# Interface edits in a nanobody against a Fibrobacteraceae UPF0102 protein

The nanobody (VHH) covered a surface formed by a helix, a strand tyrosine and neighbouring loops on the UPF0102 protein SAMN05720468_11469 from Fibrobacteraceae. Aromatic and aliphatic side chains lay there among polar and charged ones. All structures and outcomes were computed predictions, untested by experiment.

Target sequence: MNKNPQDINASKTNNKPKGNFVETQASAFLMRQGFKILARNYAYRGGELDIVAQENETIVFVEVKSVWNNQQGNPAARVNRDKQKKIWQTACHFLSTQKEFAPKGFDTPCRFDVLSARMYQKPLTFSHIRNAFEGSQVIPRC

Starting binder: DVQLQASGGGSVQAGGSLRLSCVASQNLSDFFLVGWYRQVPGSQRERVALIFDDSGTYAGSVEGRFTISRDNAKNSIYLQMNNLKPEDSAVYYCRAFSGPSYWGQGTQVTVSS

The two are predicted to dock like this:
């Protein structure tokens, strides 16, 4: 079964075995929820977007995180501020350059989600946190 | 917190030009996205132009007439406005994004027929 949509300007993952597997499962999870996958591992100036997806007209920037045990109890969904800045910058680059998917540029509706992969479950399951961190103070329509 | 000071507004006849400036109180290089908005009384602020790196994007109504630029060495954002029209009359606000976003106090542009 192939869930590999056309990638544009996508960087290929290199030597990240767990990330590749988890991100592939995350992409499949999103597709089952009706999302379209636009890109994976989109990179710009040291930042990376794990998955760029689309739900209806909204571009959704998805960070995939692994949770290795049930006892963490912490909000594994949280993305620290420094990583948020890298994600925001890379999302800006995507919106400003990928005219096929974002013809409205920064007028494109967008948001930032987190998928937390429960690595301790078989099969792998996901917790999907919508709007996991705010984008509206950085990207006008997020 | 960052302070943004906008200036360069004024009155001009249609067809004229103005250059707006916005000076940031901190290193502008810390802001990857900056821009200009405008507001006519009774309306919401609308986007005029944004610049990311060296690439500017514009509202359709100003494309080809306005040029946004930034000079990180001077902590400044500029809007060169050419071929001004009466409908360009508004208060112009600069905005800078770094996580939080910050607004300038505005500078009035008035274009008469």
């Amino acid at each position: 079964m192939n869930k590999n949509p056309q990638d544009i300007n996508a960087s290929k993952t290199n030597n990240k075995p767990k990330g590749n597997f988890v991100e592939t499962q995350a992409s499949a999870f999103l597709m089952r929820q009706g999302f379209k996958i636009l890109a994976r591992n989109y990179a710009y100036r040291g930042g990376e977007l794990d998955i760029v997806a689309q739900e209806n007209e909204t571009i959704v920037f998805v960070e995939v995180k692994s949770v290795w045990n049930n006892q963490q109890g912490n909000p594994a969904a949280r993305v620290n501020r420094d990583k948020q800045k890298k994600i925001w910058q890379t999302a800006c680059h995507f919106l400003s350059t990928q005219k096929e998917f974002a013809p409205k540029g920064f007028d494109t509706p967008c948001r930032f989600d987190v998928l937390s992969a429960r690595m301790y479950q078989k099969p792998l399951t996901f917790s999907h946190i919508r709007n996991a961190f705010e984008g509206s103070q950085v990207i006008p329509r997020c | 917190d960052v302070q943004l000071q906008a200036s360069g507004g004024g009155s001009v006849q249609a067809g004229g030009s103005l250059r707006l400036s916005c000076v940031a109180s901190q290193n502008l290089s810390d802001f990857f996205l900056v821009g200009w908005y405008r507001q006519v009384p009774g309306s919401q602020r609308e986007r005029v132009a944004l610049i990311f790196d060296d690439s500017g994007t514009y509202a359709g109504s100003v494309e080809g007439r306005f040029t946004i630029s930034r000079d990180n060495a001077k902590n400044s954002i500029y809007l060169q406005m050419n071929n001004l029209k009466p409908e360009d009359s508004a208060v112009y606000y600069c905005r800078a994004f770094s996580g939080p976003s910050y607004w300038g106090q505005g500078t009035q542009v008035t274009v008469s027929s």

Numbering ran sequentially along each chain, without an antibody scheme. Initially, binder Phe32 in CDR1 lay against target Trp88, Gln89, Cys92 and Val138, and binder Phe52 in CDR2 against target Tyr44, Gln89, Cys92, His93 and Phe106. Binder Leu33 and Leu50 also met target Phe106, while CDR3 covered target Gln137, Val138 and Pro140. Binder Arg47 and Asp53 formed salt bridges with target Asp107 and Arg45, respectively.

A script chose the edits and applied them to the working design, meaning the best binder so far.

## 1. Ser55Tyr

Ser55Tyr improved predicted affinity for the target. The CDR2 serine had made no stable contact, whereas tyrosine reached target His93, Ser96 and Thr97. Its larger ring probably helped by covering surface that serine left exposed. This mutant became the working design.

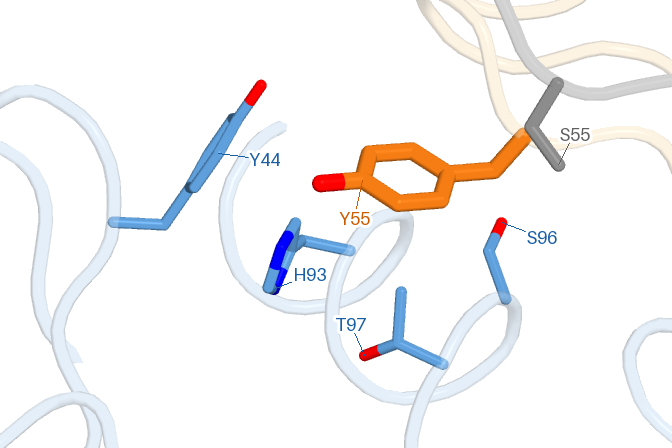
Ser55Tyr beside target Tyr44, His93, Ser96 and Thr97, with the old side chain gray, the new one orange and target residues blue. The close-ups each come from a single predicted structure, whose polar contacts are dashed; a bond that most other predictions lack is treated as absent in the text.

## 2. Tyr55Val + Thr57Asn + Ser98Thr

Tyr55Val + Thr57Asn + Ser98Thr was expected to lower affinity. Valine lost the tyrosine's contacts, and binder Asn57 kept target Phe106 but left Ser96. In CDR3, Thr98 lost a backbone hydrogen bond to target Gln137 and only grazed Lys85. Any of these losses could have contributed, and the edits were discarded.

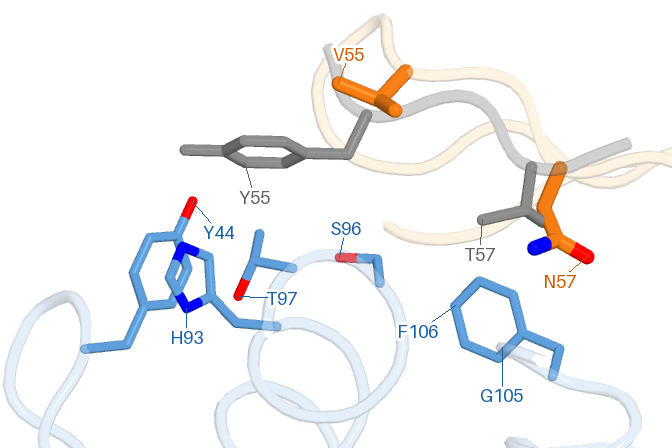
Tyr55Val + Thr57Asn near target His93, Ser96, Thr97 and Phe106.

## 3. Phe52Tyr + Tyr55Leu

With Phe52Tyr + Tyr55Leu, modelled affinity fell far below that of the working design. Both original rings had rested against the target helix, but the mutant could not be placed reliably. A poorly accommodated hydroxyl or the loss of a flat ring might have been responsible. Neither edit was kept.

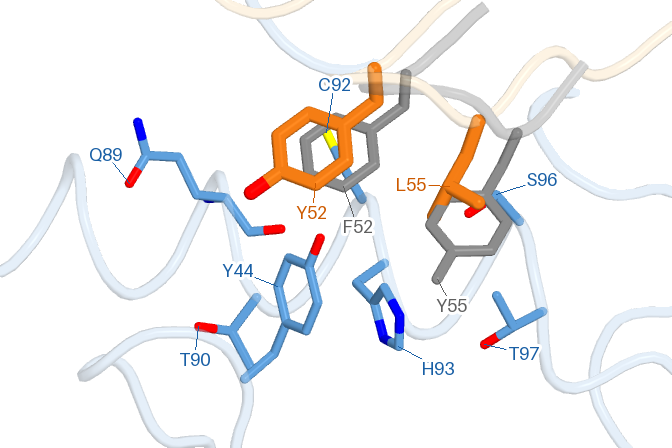
Phe52Tyr + Tyr55Leu with target Tyr44, Gln89, Cys92, His93 and Ser96.

## 4. Phe52Met + Phe97Pro

Phe52Met + Phe97Pro greatly worsened predicted affinity and was rejected. It removed one ring from the target helix and another from target Val138 and Pro140, and no dependable binding arrangement emerged. Methionine's flexibility and proline's backbone constraint were both plausible causes.

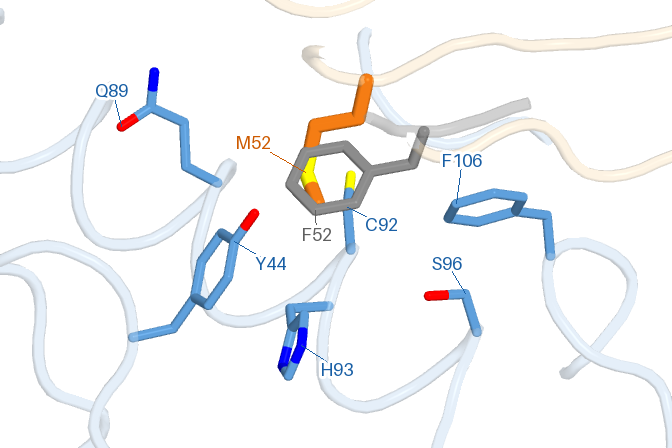
Phe52Met among target Tyr44, Gln89, Cys92, His93 and Phe106.

## 5. Ser98Gly

Ser98Gly was expected to leave affinity about the same. Glycine preserved the hydrogen bond to target Gln137, which joined two backbones and apparently did not need the serine side chain. Binder Phe97 gained contact with target Gln137, while binder Phe32 lost target Val138. The working design retained serine.

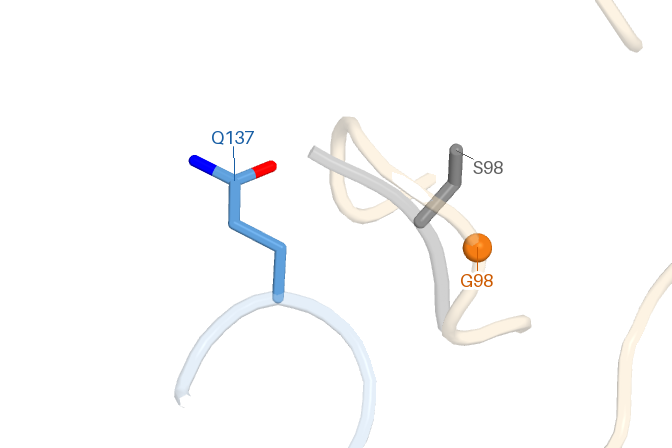
Ser98Gly next to target Gln137.

## 6. Asp53Glu + Gly99Ser

With Asp53Glu + Gly99Ser, computed affinity rose above that of the working design. In CDR2, glutamate kept the hydrogen bond to target Tyr44 and the salt bridge to Arg45, and its longer chain also lay against Tyr44. In CDR3, Ser99 settled against target Gln137, which glycine had only brushed. Either added contact could have helped, and both edits were carried forward.

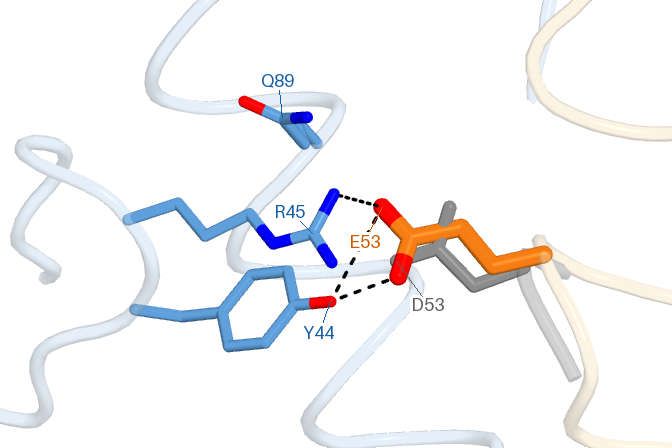
Asp53Glu beside target Tyr44, Arg45 and Gln89.

## 7. Thr57Ser + Phe97Trp + Pro100Arg

Thr57Ser + Phe97Trp + Pro100Arg improved predicted affinity. Binder Ser57 stayed against target Phe106. Trp97 kept target Val138, exchanged Pro140 for Gln137, and hydrogen-bonded to the Gln137 backbone, plausibly through the ring NH that phenylalanine lacks. Arg100 lightly touched target Arg81, where proline had made no stable contact.

The binder also shifted, bringing its Leu33 onto target Val138 and its Arg47 and Leu50 onto target Pro140. Binder Tyr55 left target His93 and Thr97, and now lay against Ser96 and Phe106, hydrogen-bonding to the latter's backbone. The gain could not be assigned to one edit, and all three entered the working design.

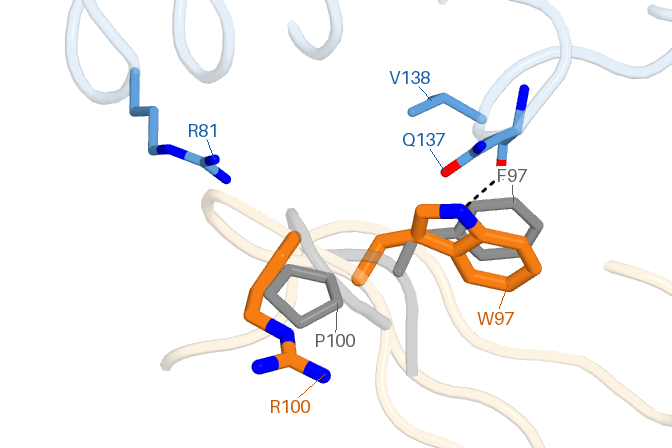
Phe97Trp + Pro100Arg near target Arg81, Gln137 and Val138, with the old binder overlaid on the new pose.

## 8. Ser99Trp

Ser99Trp was expected to lower affinity sharply. Tryptophan pressed against target Lys85 and Trp88, which serine had only skimmed. However, binder Phe32 lost target Lys85, binder Leu33 traded target Val138 for Phe106, and binder Tyr55 lost its hydrogen bond. The bulky ring may have unsettled the wider interface, and it was not retained.

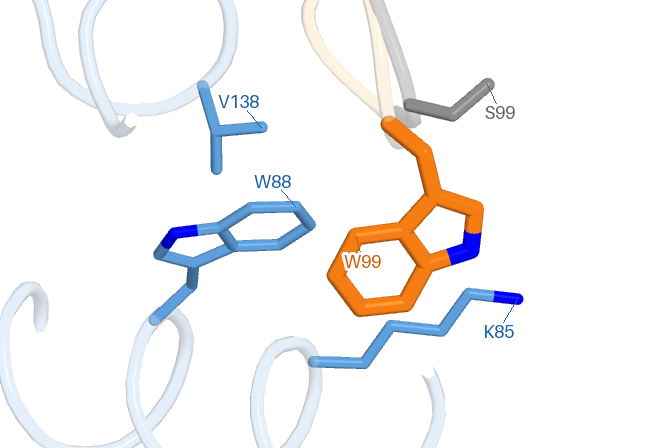
Ser99Trp near target Lys85, Trp88 and Val138, with the old binder overlaid on the new pose.

## 9. Ser57Tyr

With Ser57Tyr, modelled affinity dropped far below that of the working design. Tyrosine kept target Phe106, reached Asp107 and Pro140, and hydrogen-bonded to Asp107. These added contacts did not explain the decline. Serine stayed.

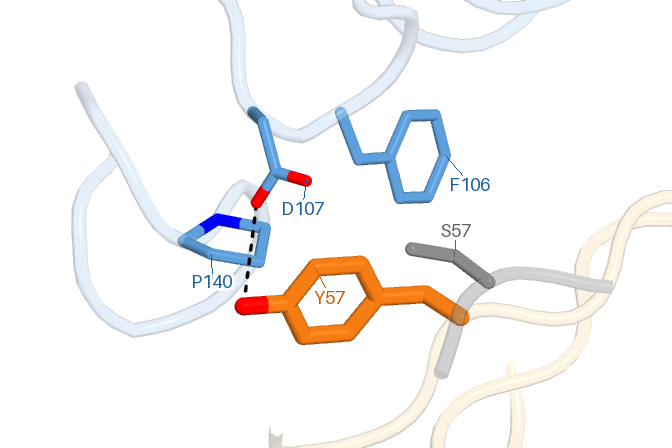
Ser57Tyr beside target Phe106, Asp107 and Pro140.

## 10. Ser57Pro + Arg100Leu

Ser57Pro + Arg100Leu made predicted affinity much worse. Neither new residue held a target contact, giving up Phe106 and the marginal approach to Arg81, respectively. The binder shifted, and its Tyr55 left target Ser96 and the Phe106 backbone to hydrogen-bond with His93. Proline may have distorted CDR2, although arginine's removal could also have mattered. Both edits were dropped.

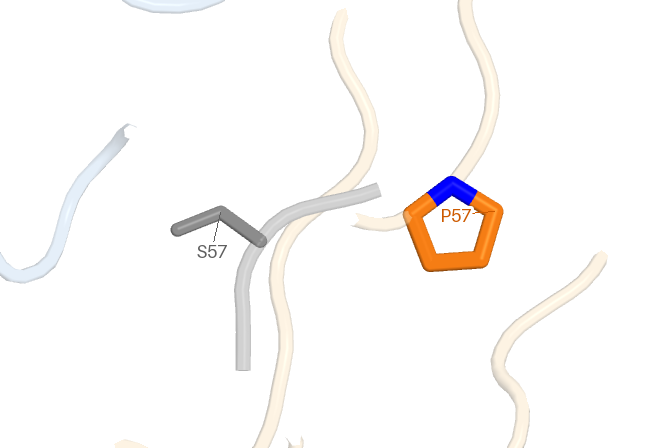
Ser57Pro, with the old binder overlaid on the new pose and no target residue near enough to draw.

## 11. Glu53Asp + Arg95Pro

Glu53Asp + Arg95Pro was expected to reduce affinity greatly and was discarded. Aspartate kept the hydrogen bond to target Tyr44 but no longer packed against it, and restored the Arg45 salt bridge that the working design by then lacked. In CDR3, Pro95 lost a faint contact with target Gln137. Binder Arg47 and Leu50 both left target Pro140. This mutant alone could not separate the two edits.

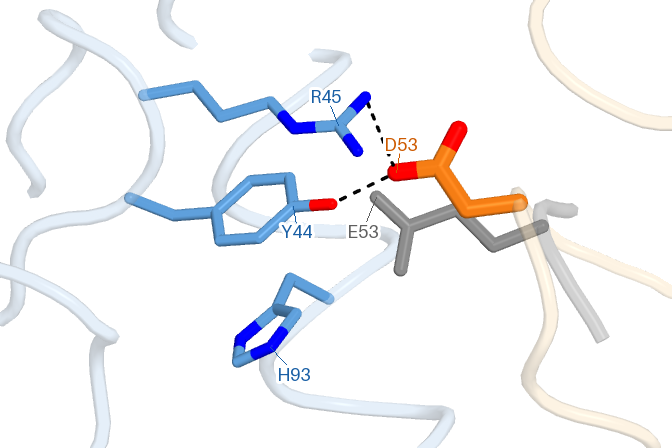
Glu53Asp with target Tyr44, Arg45 and His93.

## 12. Glu53Asp

With Glu53Asp alone, computed affinity again fell far below that of the working design, so the shorter acid sufficed for a large loss. Aspartate gained the salt bridge to target Arg45 but lost packing against Tyr44, and binder Tyr55 lost its hydrogen bond. Glutamate's reach therefore appeared more valuable here than the charge pair, and it was retained.

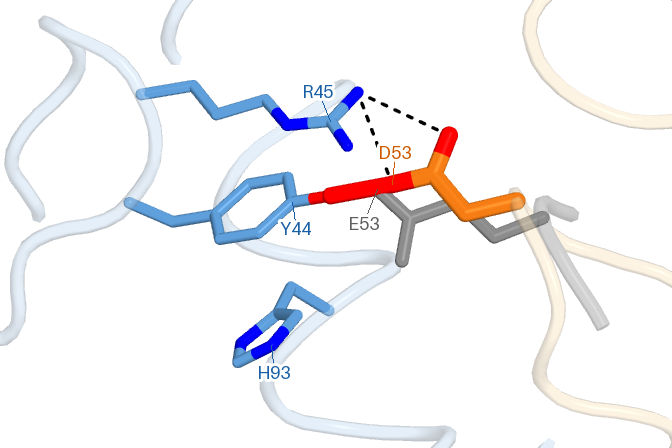
The single edit Glu53Asp beside target Tyr44, Arg45 and His93.

## 13. Phe52Gln + Glu53Val + Arg100Gln

Phe52Gln + Glu53Val + Arg100Gln severely worsened predicted affinity. The edits removed the ring against the target helix, the acid bonded to target Tyr44, and the arginine near target Arg81. The mutant's placement was too uncertain to interpret new contacts, and none of the edits was kept.

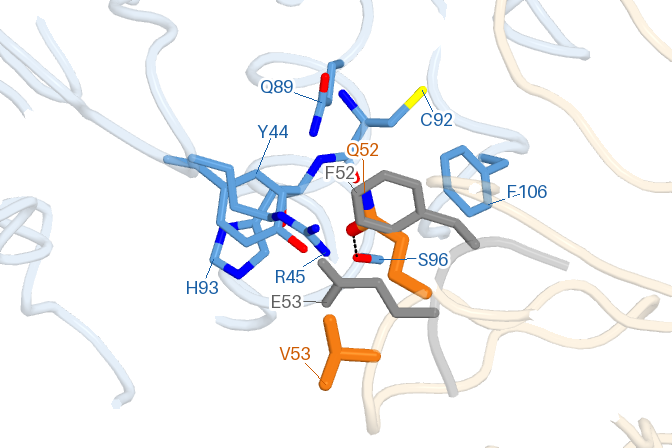
Phe52Gln + Glu53Val with target Tyr44, Arg45, Gln89, Cys92, His93 and Phe106.

## 14. Leu50Arg + Tyr55Lys + Ser98Asp

Leu50Arg + Tyr55Lys + Ser98Asp was expected to weaken binding greatly. Binder Arg50 and Asp98 formed salt bridges with target Asp107 and Lys85, respectively, and Arg50 hydrogen-bonded to the target Phe106 backbone. Yet Lys55 only grazed target Ser96 and Thr97. As the binder shifted, its Phe32 and Leu33 left target Val138, and its positions 47 and 50 left target Pro140. The new charge pairs apparently could not replace the lost packing, and the mutant was rejected.

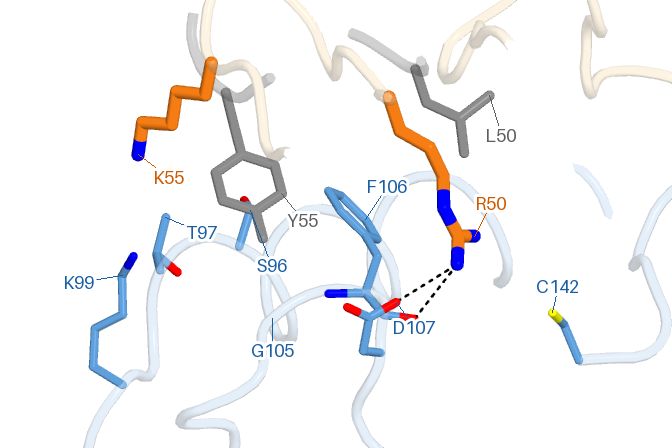
Leu50Arg + Tyr55Lys near target Ser96, Thr97, Phe106 and Asp107.

## 15. Arg100Gly

With Arg100Gly, modelled affinity decreased steeply relative to the working design. Arginine had only brushed target Arg81, and glycine scarcely met Gln137, so direct contacts explained little. The binder shifted, its Leu33 leaving target Val138, its Arg47 leaving target Pro140, and its Tyr55 losing the hydrogen bond. Arginine may have supported the pose through the shape of CDR3, and it was kept.

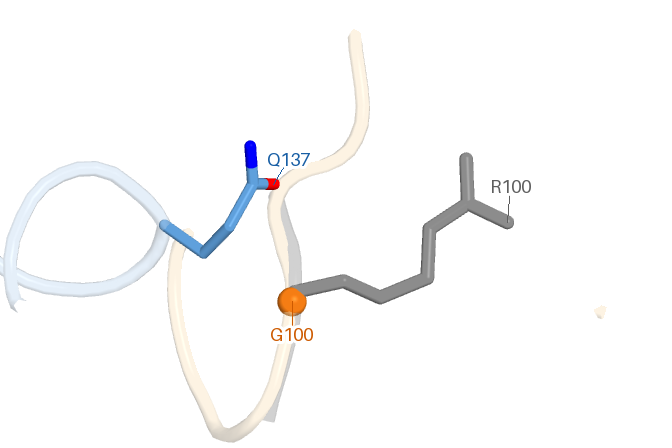
Arg100Gly near target Gln137, with the old binder overlaid on the new pose.

## Final design and target preferences

The best design was mutant 7, carrying Asp53Glu + Ser55Tyr + Thr57Ser + Phe97Trp + Gly99Ser + Pro100Arg. Its interface was confidently modelled, and it was predicted to bind far better than the starting binder.

Final binder: DVQLQASGGGSVQAGGSLRLSCVASQNLSDFFLVGWYRQVPGSQRERVALIFEDYGSYAGSVEGRFTISRDNAKNSIYLQMNNLKPEDSAVYYCRAWSSRSYWGQGTQVTVSS

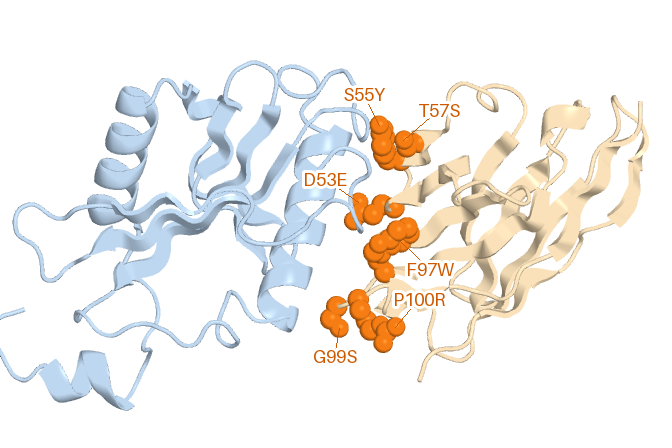
The final complex, with the target pale blue, the binder pale orange and side chains differing from the start as orange spheres.

The predictions favored aromatic binder residues across this surface: Phe32 and Phe52 on the target helix, Tyr55 against target Ser96 and Phe106, and Trp97 along target Gln137 and Val138. Binder Leu33 and Leu50 added nonpolar packing, and framework Arg47 paired with target Asp107. Among these, only Tyr55 was tested alone, and positions 32, 33 and 47 were never varied. The predictions also favored the longer acid at binder position 53 against target Tyr44, small serines at 57 and 99, and arginine at 100 despite its marginal contact.

They disfavored bulky rings at binder positions 57 and 99, aspartate at 53 and glycine at 100. Every mutant that replaced Phe52 or Tyr55, or introduced proline, also fared worse, although each carried other edits. Added salt bridges did not rescue predicted affinity when existing packing was lost.